User: The target is a DUF4065 domain-containing protein from Halobacteria: MHKRLIPLTLAFVGDENPIDGRTRLQKMVFVVQQELVNSGHLNENQLYEFFAYDYGPFSKELAEDIDQMIEARLLDEEEVEYDDDGNIKYLYNLEPDGRELVEQELTAKDVEKVVEKATQIKERFNGDLSLPEVIDEVYAEYPEYAENSVY

The starting design is a 64-residue minibinder: METAAERVVRELKERLRNGEPVSLEELKRFNQEFAADGGDPSQREQLLVVMENIEDRGLLKYYQ

Predicted starting complex, target first:
Amino acid sequence: MHKRLIPLTLAFVGDENPIDGRTRLQKMVFVVQQELVNSGHLNENQLYEFFAYDYGPFSKELAEDIDQMIEARLLDEEEVEYDDDGNIKYLYNLEPDGRELVEQELTAKDVEKVVEKATQIKERFNGDLSLPEVIDEVYAEYPEYAENSVY
Amino acid sequence: METAAERVVRELKERLRNGEPVSLEELKRFNQEFAADGGDPSQREQLLVVMENIEDRGLLKYYQ
Repeated sequence: MHKRLIPLTLAFVGDENPIDGRTRLQKMVFVVQQELVNSGHLNENQLYEFFAYDYGPFSKELAEDIDQMIEARLLDEEEVEYDDDGNIKYLYNLEPDGRELVEQELTAKDVEKVVEKATQIKERFNGDLSLPEVIDEVYAEYPEYAENSVY
Repeated sequence: METAAERVVRELKERLRNGEPVSLEELKRFNQEFAADGGDPSQREQLLVVMENIEDRGLLKYYQ
């Protein structure tokens, strides 16, 4: 399994539930990776590398792959005006080619656990929790990633 | 009268609007002032969105 399947599966799961922001995207991929590694479903070479940054775990490698998937028309990044002061937030959806890719990969063996974790985390982090609560939960479970936090 | 939470959000928005850089030290101080006032959940989310925008525009200054 290629590690790009994790963000693409997160974009795929749920009923018309775009990923609401870059911070949520980063944190969801991080938590899915950690849980799959801890349960023995991923190897270390299948992971995005995360570092403790100013708002918790962040992966520049993931950000680069997101940009590449947008350029390849697998993923859509929509800029949405957040407030009247010109602040932007981003919504992530699968493009048709990206949906087709995920559906093809999900017929392969040994991806059921990825779908299970992606569904679980997306419902919690992109539905039930506000953005501050997402960050608070990540720090509670992975306190080593809070060491450089400004938050 | 403006609360500290309201002031922090306003000042960061002004930096963003004017393209003015923010250092990590300044950002940490802004967050501490915001937290000390106990801004409500909506204000906390607004702060995080503004900070995300500051980073996206390359206005956050890092030092090694």

What is the site like?

Reply: The target offers aromatic side chains, including Tyr53, Tyr55, Tyr90 and Tyr151, and a nonpolar helical patch of Leu131, Pro132 and Ile135. Its acidic residues include Asp54, Asp83, Asp85, Glu133 and Asp136. All structures and binding effects discussed here are computed predictions, not measurements.

User: Suppose the binder has lysine in place of Arg44. What happens to binding?

Reply: Predicted binding stays put. This mutation in helix 3 preserves the positive charge. Neither design has a reliable placement on the target, so contacts cannot be compared, and the start remains the running best.

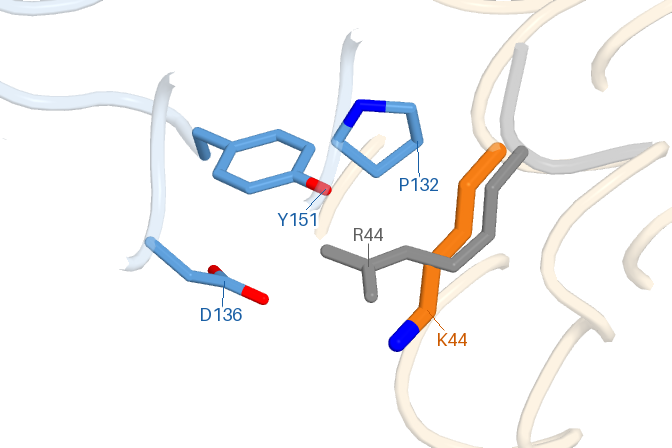
Lysine in place of Arg44 near target Pro132, Asp136 and Tyr151, with the old side chain gray, the new orange and target residues blue. In every panel, a dashed line is a polar contact in that particular model; a bond that most other predictions lack is treated as absent in the text.

User: Does methionine in place of Glu52 leave the target bound more firmly than the running best does?

Reply: No, about as firmly, by prediction. Trading an acid on helix 3 for a flexible nonpolar side chain leaves the binder's placement unresolved, and Glu52 stays.

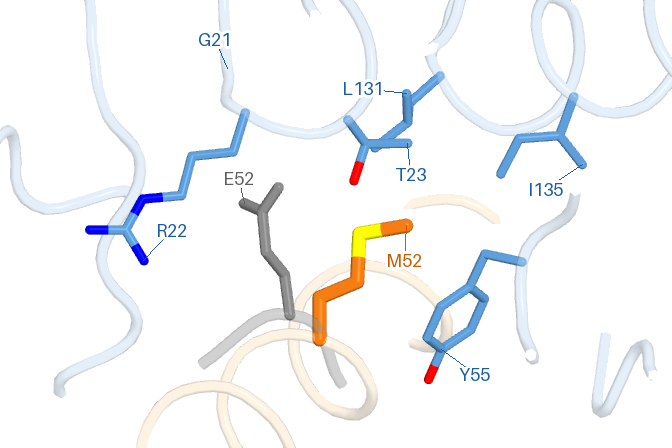
Methionine in place of Glu52, with target Gly21, Arg22, Thr23 and Tyr55.

User: Does the binder bind better with histidine in place of Leu48, glutamine in place of Val50 and aspartate in place of Glu52?

Reply: No, it is predicted to bind worse. Helix 3 has two nonpolar residues turned polar and an acid shortened. Losing hydrophobic surface may hurt, but there are no trustworthy contacts to check, and no single mutation can be blamed.

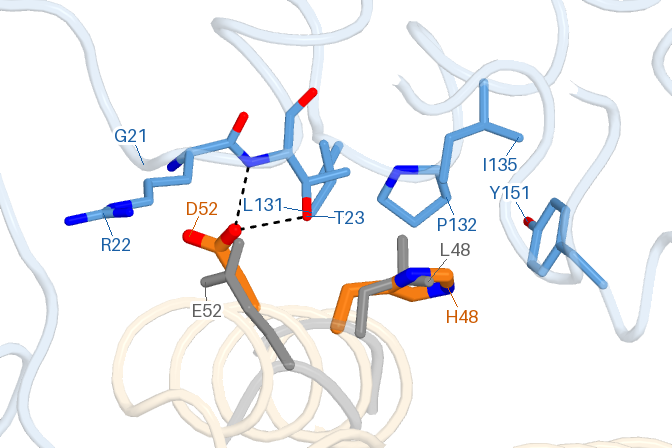
Histidine in place of Leu48 and aspartate in place of Glu52, with target Arg22, Thr23, Leu131 and Ile135.

User: Which direction does binding move with serine in place of Glu45?

Reply: Downward, in the predictions. Serine favors helices less than glutamate does, which might unsettle helix 3. With both placements uncertain, the interface offers no explanation.

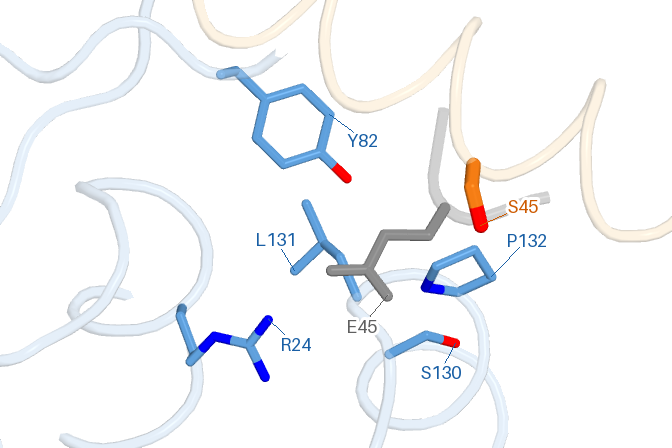
Serine in place of Glu45, with target Arg24, Tyr82, Ser130 and Pro132.

User: Can a variant with threonine in place of Asn31, valine in place of Met51 and arginine in place of Glu55 out-bind the running best?

Reply: No, it is predicted to tie. Helices 2 and 3 each gain a branched side chain, and helix 3 has a charge reversed, yet no dependable placement emerges. The starting sequence stands.

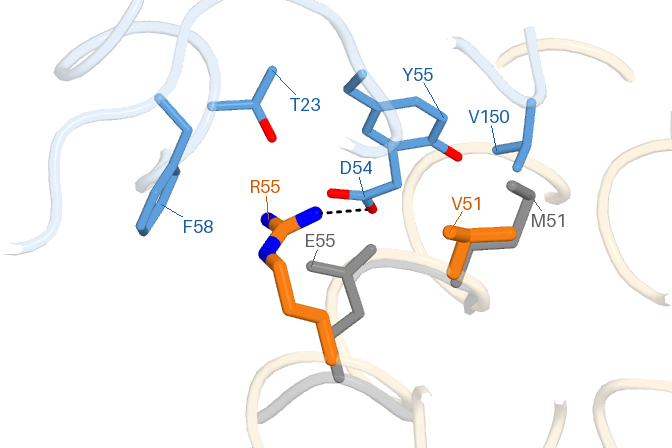
Arginine in place of Glu55 and valine in place of Met51, with target Thr23, Asp54, Tyr55 and Phe58.

User: What happens to binding with asparagine in place of Asp56?

Reply: Predicted binding increases. The binder now takes a well-defined position, with Asn56 on helix 3 resting against target Tyr90. A neutral amide is plausibly easier than a charged acid to settle beside an aromatic ring on this acidic surface. This variant becomes the running best.

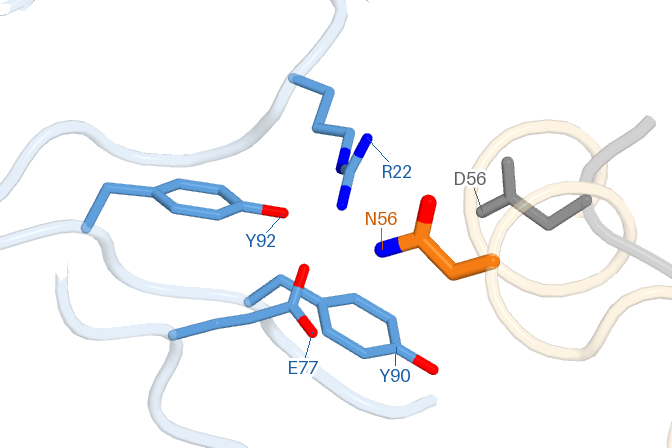
Asparagine in place of Asp56, with target Arg22, Glu77, Tyr90 and Tyr92.

User: I'm curious whether the target is held more firmly with glutamate in place of Gln32, leucine in place of Pro41 and isoleucine in place of Arg57.

Reply: Yes, more firmly, as modelled. On helix 3, Pro41 only grazes target Pro132, whereas leucine packs against it. Binder position 32 on helix 2 makes no lasting contact either way, and position 57 just brushes target Tyr90 before and after. Leucine's nonpolar packing is a plausible contributor, but its effect is not isolated. All three mutations carry forward.

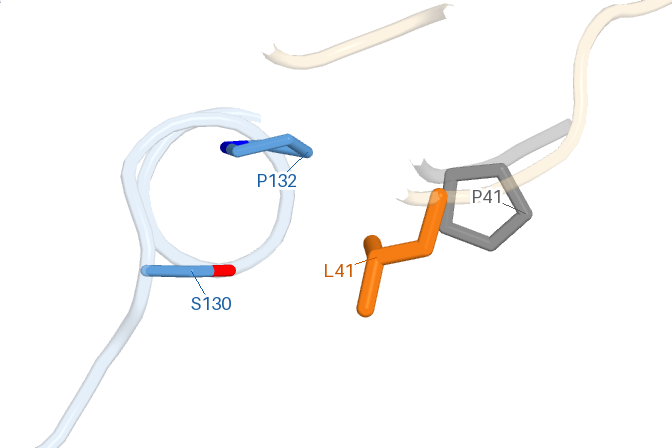
Leucine in place of Pro41, with target Ser130 and Pro132.

User: Does the binder bind better with proline in place of Gly39?

Reply: Yes, far better, according to the prediction. Neither residue at this loop position keeps contact with the target, but the interface shifts. Binder Leu27 now packs against target Asp54, binder Lys28 forms a salt bridge with that same acid, and binder Arg44 gains a backbone hydrogen bond to target Tyr151. Binder Asn31 and Val49 lose their packing with target Val150 and Asn87, respectively.

Proline restricts a backbone that glycine leaves flexible, so it may hold the neighboring helices in a more suitable arrangement. Pro39 joins the running best.

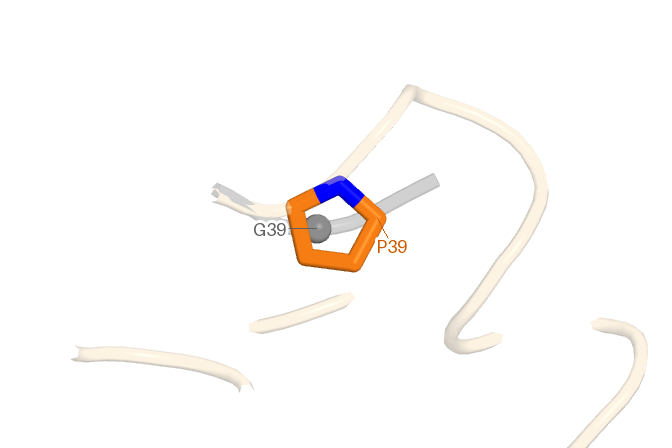
Proline in place of Gly39, with no target residue near enough to draw.

User: Which way does binding move with glutamate in place of Leu24?

Reply: Downward, by prediction. Neither side chain at this helix 2 position steadily touches the target. However, binder Lys28 loses its salt bridge to target Asp54, and binder Tyr62 leaves target Asp54 and Tyr55. The effect looks indirect, perhaps through altered packing within the binder.

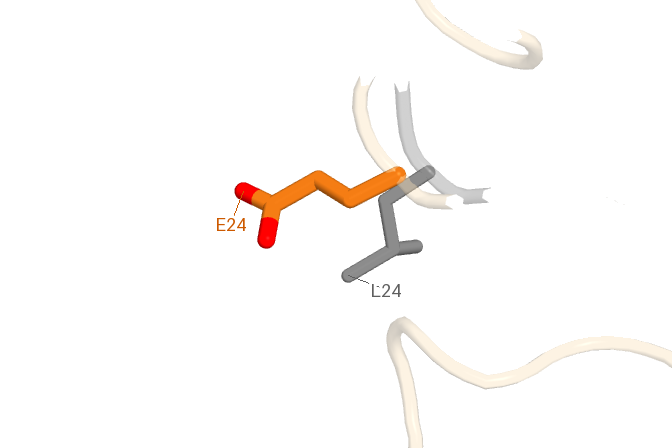
Glutamate in place of Leu24, with no target residue near enough to draw.

User: Can the variant with arginine in place of Leu41 out-bind the running best?

Reply: No, its predicted binding falls far short. Arginine keeps leucine's contacts with target Pro132 and Glu133 and adds a salt bridge to the latter. Elsewhere, binder Val49 regains target Asn87, but binder Lys13 loses its bridge to target Asp83, and binder Leu27 and Tyr62 leave target Asp54. An attractive local charge pair seems to come at the expense of the wider fit.

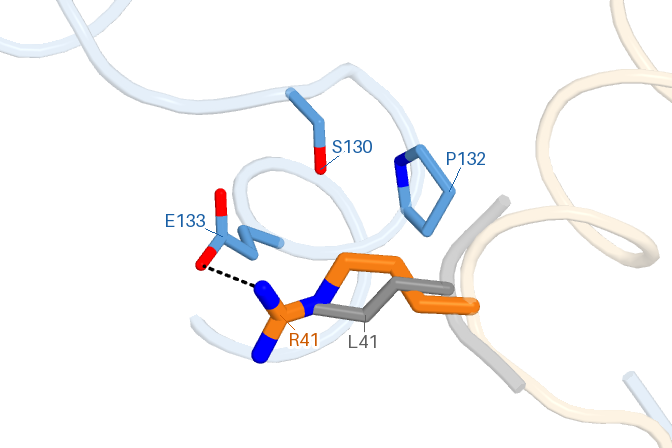
Arginine in place of Leu41, with target Ser130, Pro132 and Glu133.

User: Suppose alanine goes in place of Leu48. What happens to binding?

Reply: Computed binding decreases sharply. From helix 3, leucine reaches target Tyr55, Leu131, Pro132, Ile135 and Tyr151, while alanine reaches only Leu131, probably leaving a hydrophobic pocket underfilled. Salt bridges to target Asp83 and Asp54 also go, as does binder Phe34's contact with target Tyr151, although binder Val49 picks up target Asn87.

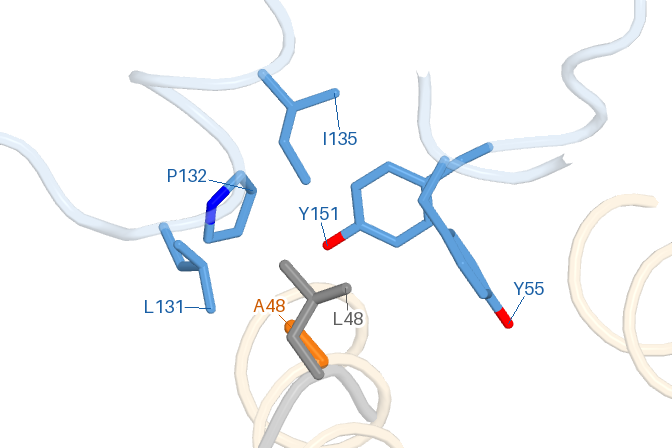
Alanine in place of Leu48, with target Tyr55, Leu131, Pro132, Ile135 and Tyr151.

User: Is the target bound more firmly with isoleucine in place of Lys13?

Reply: No, far less firmly, the prediction says. This lysine on helix 1 forms salt bridges with target Asp83 and Asp85. Isoleucine cannot, and the variant has no reliable placement, suggesting that the charge pairing helps orient the binder.

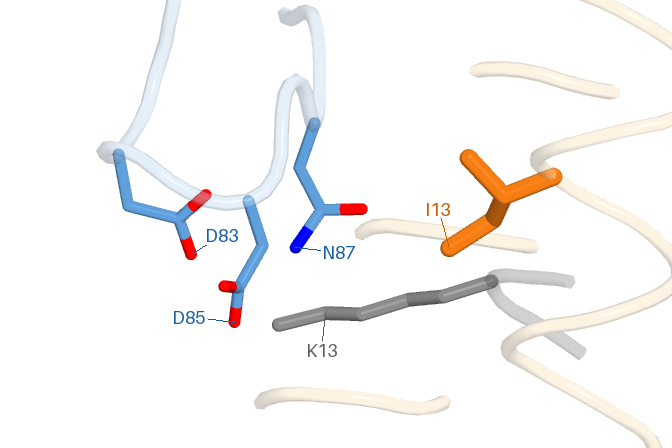
Isoleucine in place of Lys13, with target Asp83, Asp85 and Asn87.

User: Does the binder bind better with tryptophan in place of Tyr63?

Reply: No, modelled binding is worse. In the binder's tail, tyrosine only skims target Tyr53 and Lys60. The larger tryptophan lies against target Phe51, Tyr53 and Phe58, while binder Tyr62 loses target Asp54, Tyr55 and Phe58. The rings may compete for space, but this exchange of contacts does not by itself explain the decline.

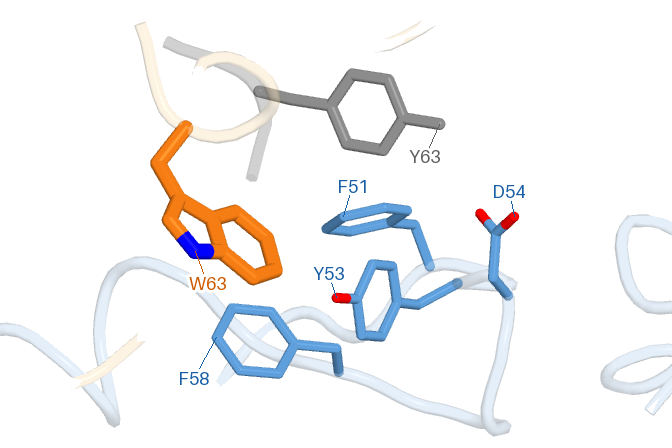
Tryptophan in place of Tyr63, with target Phe51, Tyr53, Asp54 and Phe58.

User: Which direction does binding move with aspartate in place of Glu32, leucine in place of Glu45 and phenylalanine in place of Tyr62?

Reply: Steeply downward, as computed. Binder position 32 loses its faint touch on target Val150, while position 45 still meets target Pro132. Phenylalanine, lacking tyrosine's hydroxyl, keeps target Tyr53 and Phe58 but loses Asp54 and Tyr55.

Elsewhere, the binder gains packing with target Val150 and Asn87 and a hydrogen bond to target Glu77. It loses salt bridges to target Asp83 and Asp54, along with binder Leu27's packing. The cost cannot be assigned to any one mutation.

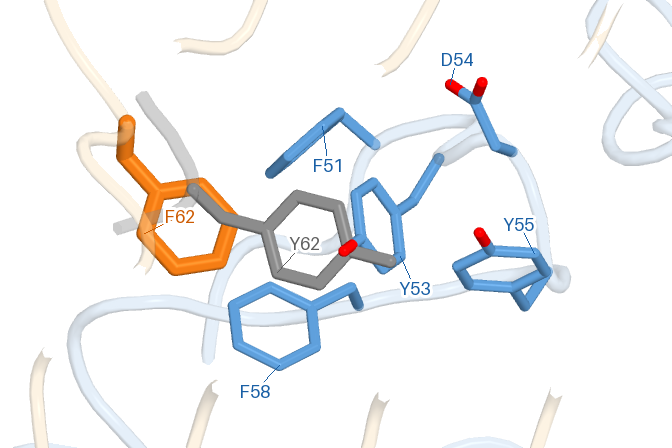
Phenylalanine in place of Tyr62, with target Tyr53, Asp54, Tyr55 and Phe58.

User: Can a variant with valine in place of Leu27, leucine in place of Val49 and arginine in place of Glu52 out-bind the running best?

Reply: No, it is expected to fall far short. In the running best, Leu27 meets target Asp54 and Val49 meets target Tyr82. Binder Glu52 nestles against target Gly21 and Arg22, hydrogen bonding to the latter's backbone and to target Thr23. The variant has no dependable placement. Arginine would poorly replace glutamate as a hydrogen bond acceptor, but the other mutations may also contribute.

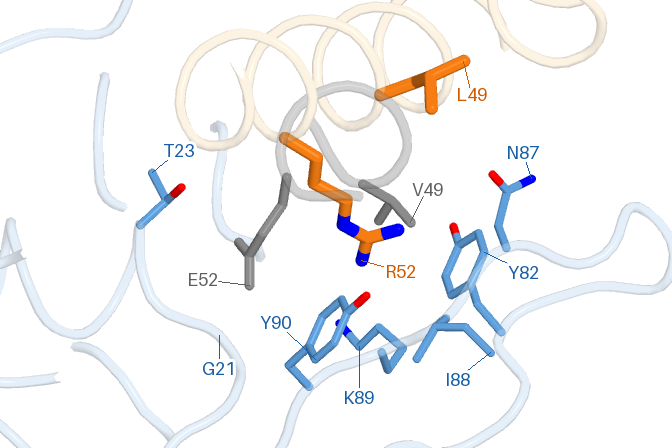
Arginine in place of Glu52 and leucine in place of Val49, laid onto the earlier design's pose, with target Gly21, Thr23, Tyr82 and Asn87.

User: What happens to binding with lysine in place of Asn53?

Reply: Predicted binding decreases greatly. This asparagine on helix 3 sits against target Ile88 and hydrogen bonds to its backbone. With lysine, the binder's position becomes uncertain, probably because a long, charged chain cannot reproduce the short amide's fit.

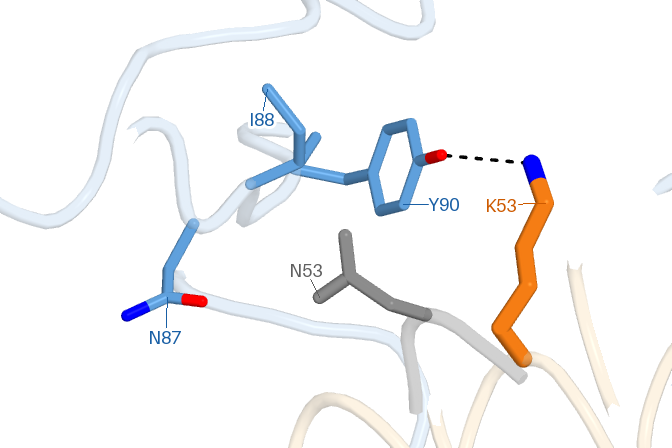
Lysine in place of Asn53, with target Asn87, Ile88 and Tyr90.

User: Does glutamate in place of Leu41 leave the target bound more firmly?

Reply: No, less firmly, in the model. Glutamate gains a hydrogen bond to target Ser130, but gives up leucine's packing with target Pro132 and brings negative charge against target Glu133. Binder Lys28 also loses its salt bridge, and binder Tyr62 leaves target Tyr55. Since arginine falls short too, this position seems better served by nonpolar packing than by either charge.

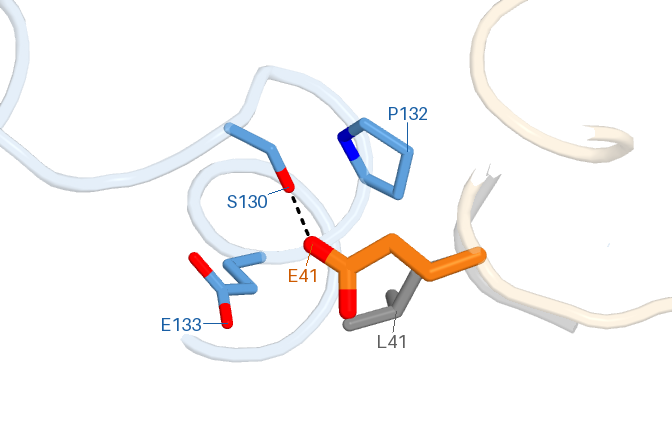
Glutamate in place of Leu41, with target Ser130, Pro132 and Glu133.

User: Does the binder bind better with histidine in place of Tyr62?

Reply: No, predicted binding is about the same. Tyrosine lies against target Tyr53, Asp54, Tyr55 and Phe58, while the smaller histidine retains only Tyr53. The tie suggests that the lost tail contacts contribute little. The running best keeps Tyr62.

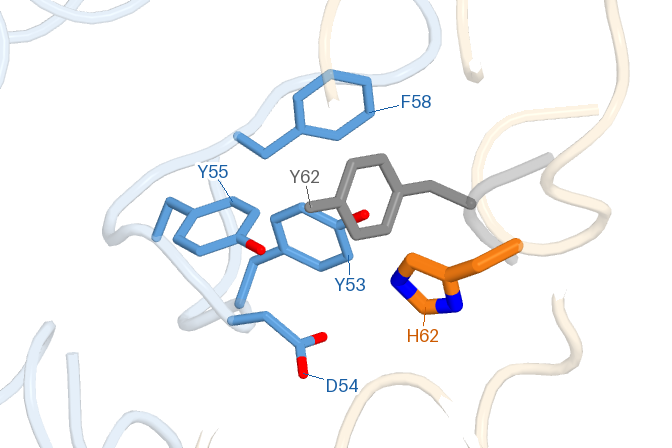
Histidine in place of Tyr62, with target Tyr53, Asp54, Tyr55 and Phe58.

User: Which design is best overall?

Reply: The one carrying Glu32, Pro39, Leu41, Asn56 and Ile57. It has a confidently modelled interface and is predicted to bind far better than the start.

Its sequence is: METAAERVVRELKERLRNGEPVSLEELKRFNEEFAADGPDLSQREQLLVVMENIENIGLLKYYQ

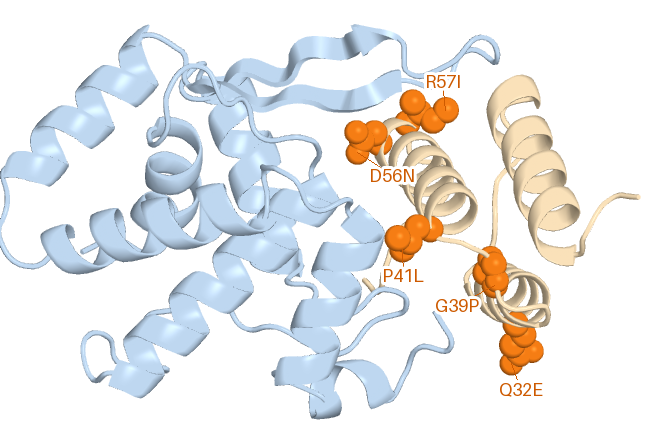
The whole final complex, with the target pale blue, the binder pale orange and side chains that differ from the start as orange spheres.

User: What does this target want from a binder?

Reply: The predictions favor an interface centered on helix 3. They call for a bulky nonpolar side chain at binder position 48, filling the pocket around target Leu131 and Ile135, and leucine at 41 against target Pro132. Neutral amides suit binder positions 53 and 56, beside target Ile88 and Tyr90. Binder Glu52 supplies hydrogen bonds, though its own contribution is less certain.

Around that core, they favor a positive charge at binder position 13 facing target Asp83 and Asp85, and proline in the loop at 39, which accompanies binder Leu27 and Lys28 engaging target Asp54. Binder position 62 tolerates histidine.

They disfavor shrinking Leu48, charging position 41, making Lys13 nonpolar, and putting lysine at 53, glutamate at 24 or tryptophan at 63 of the binder. A new contact seems worth having only if the overall fit survives.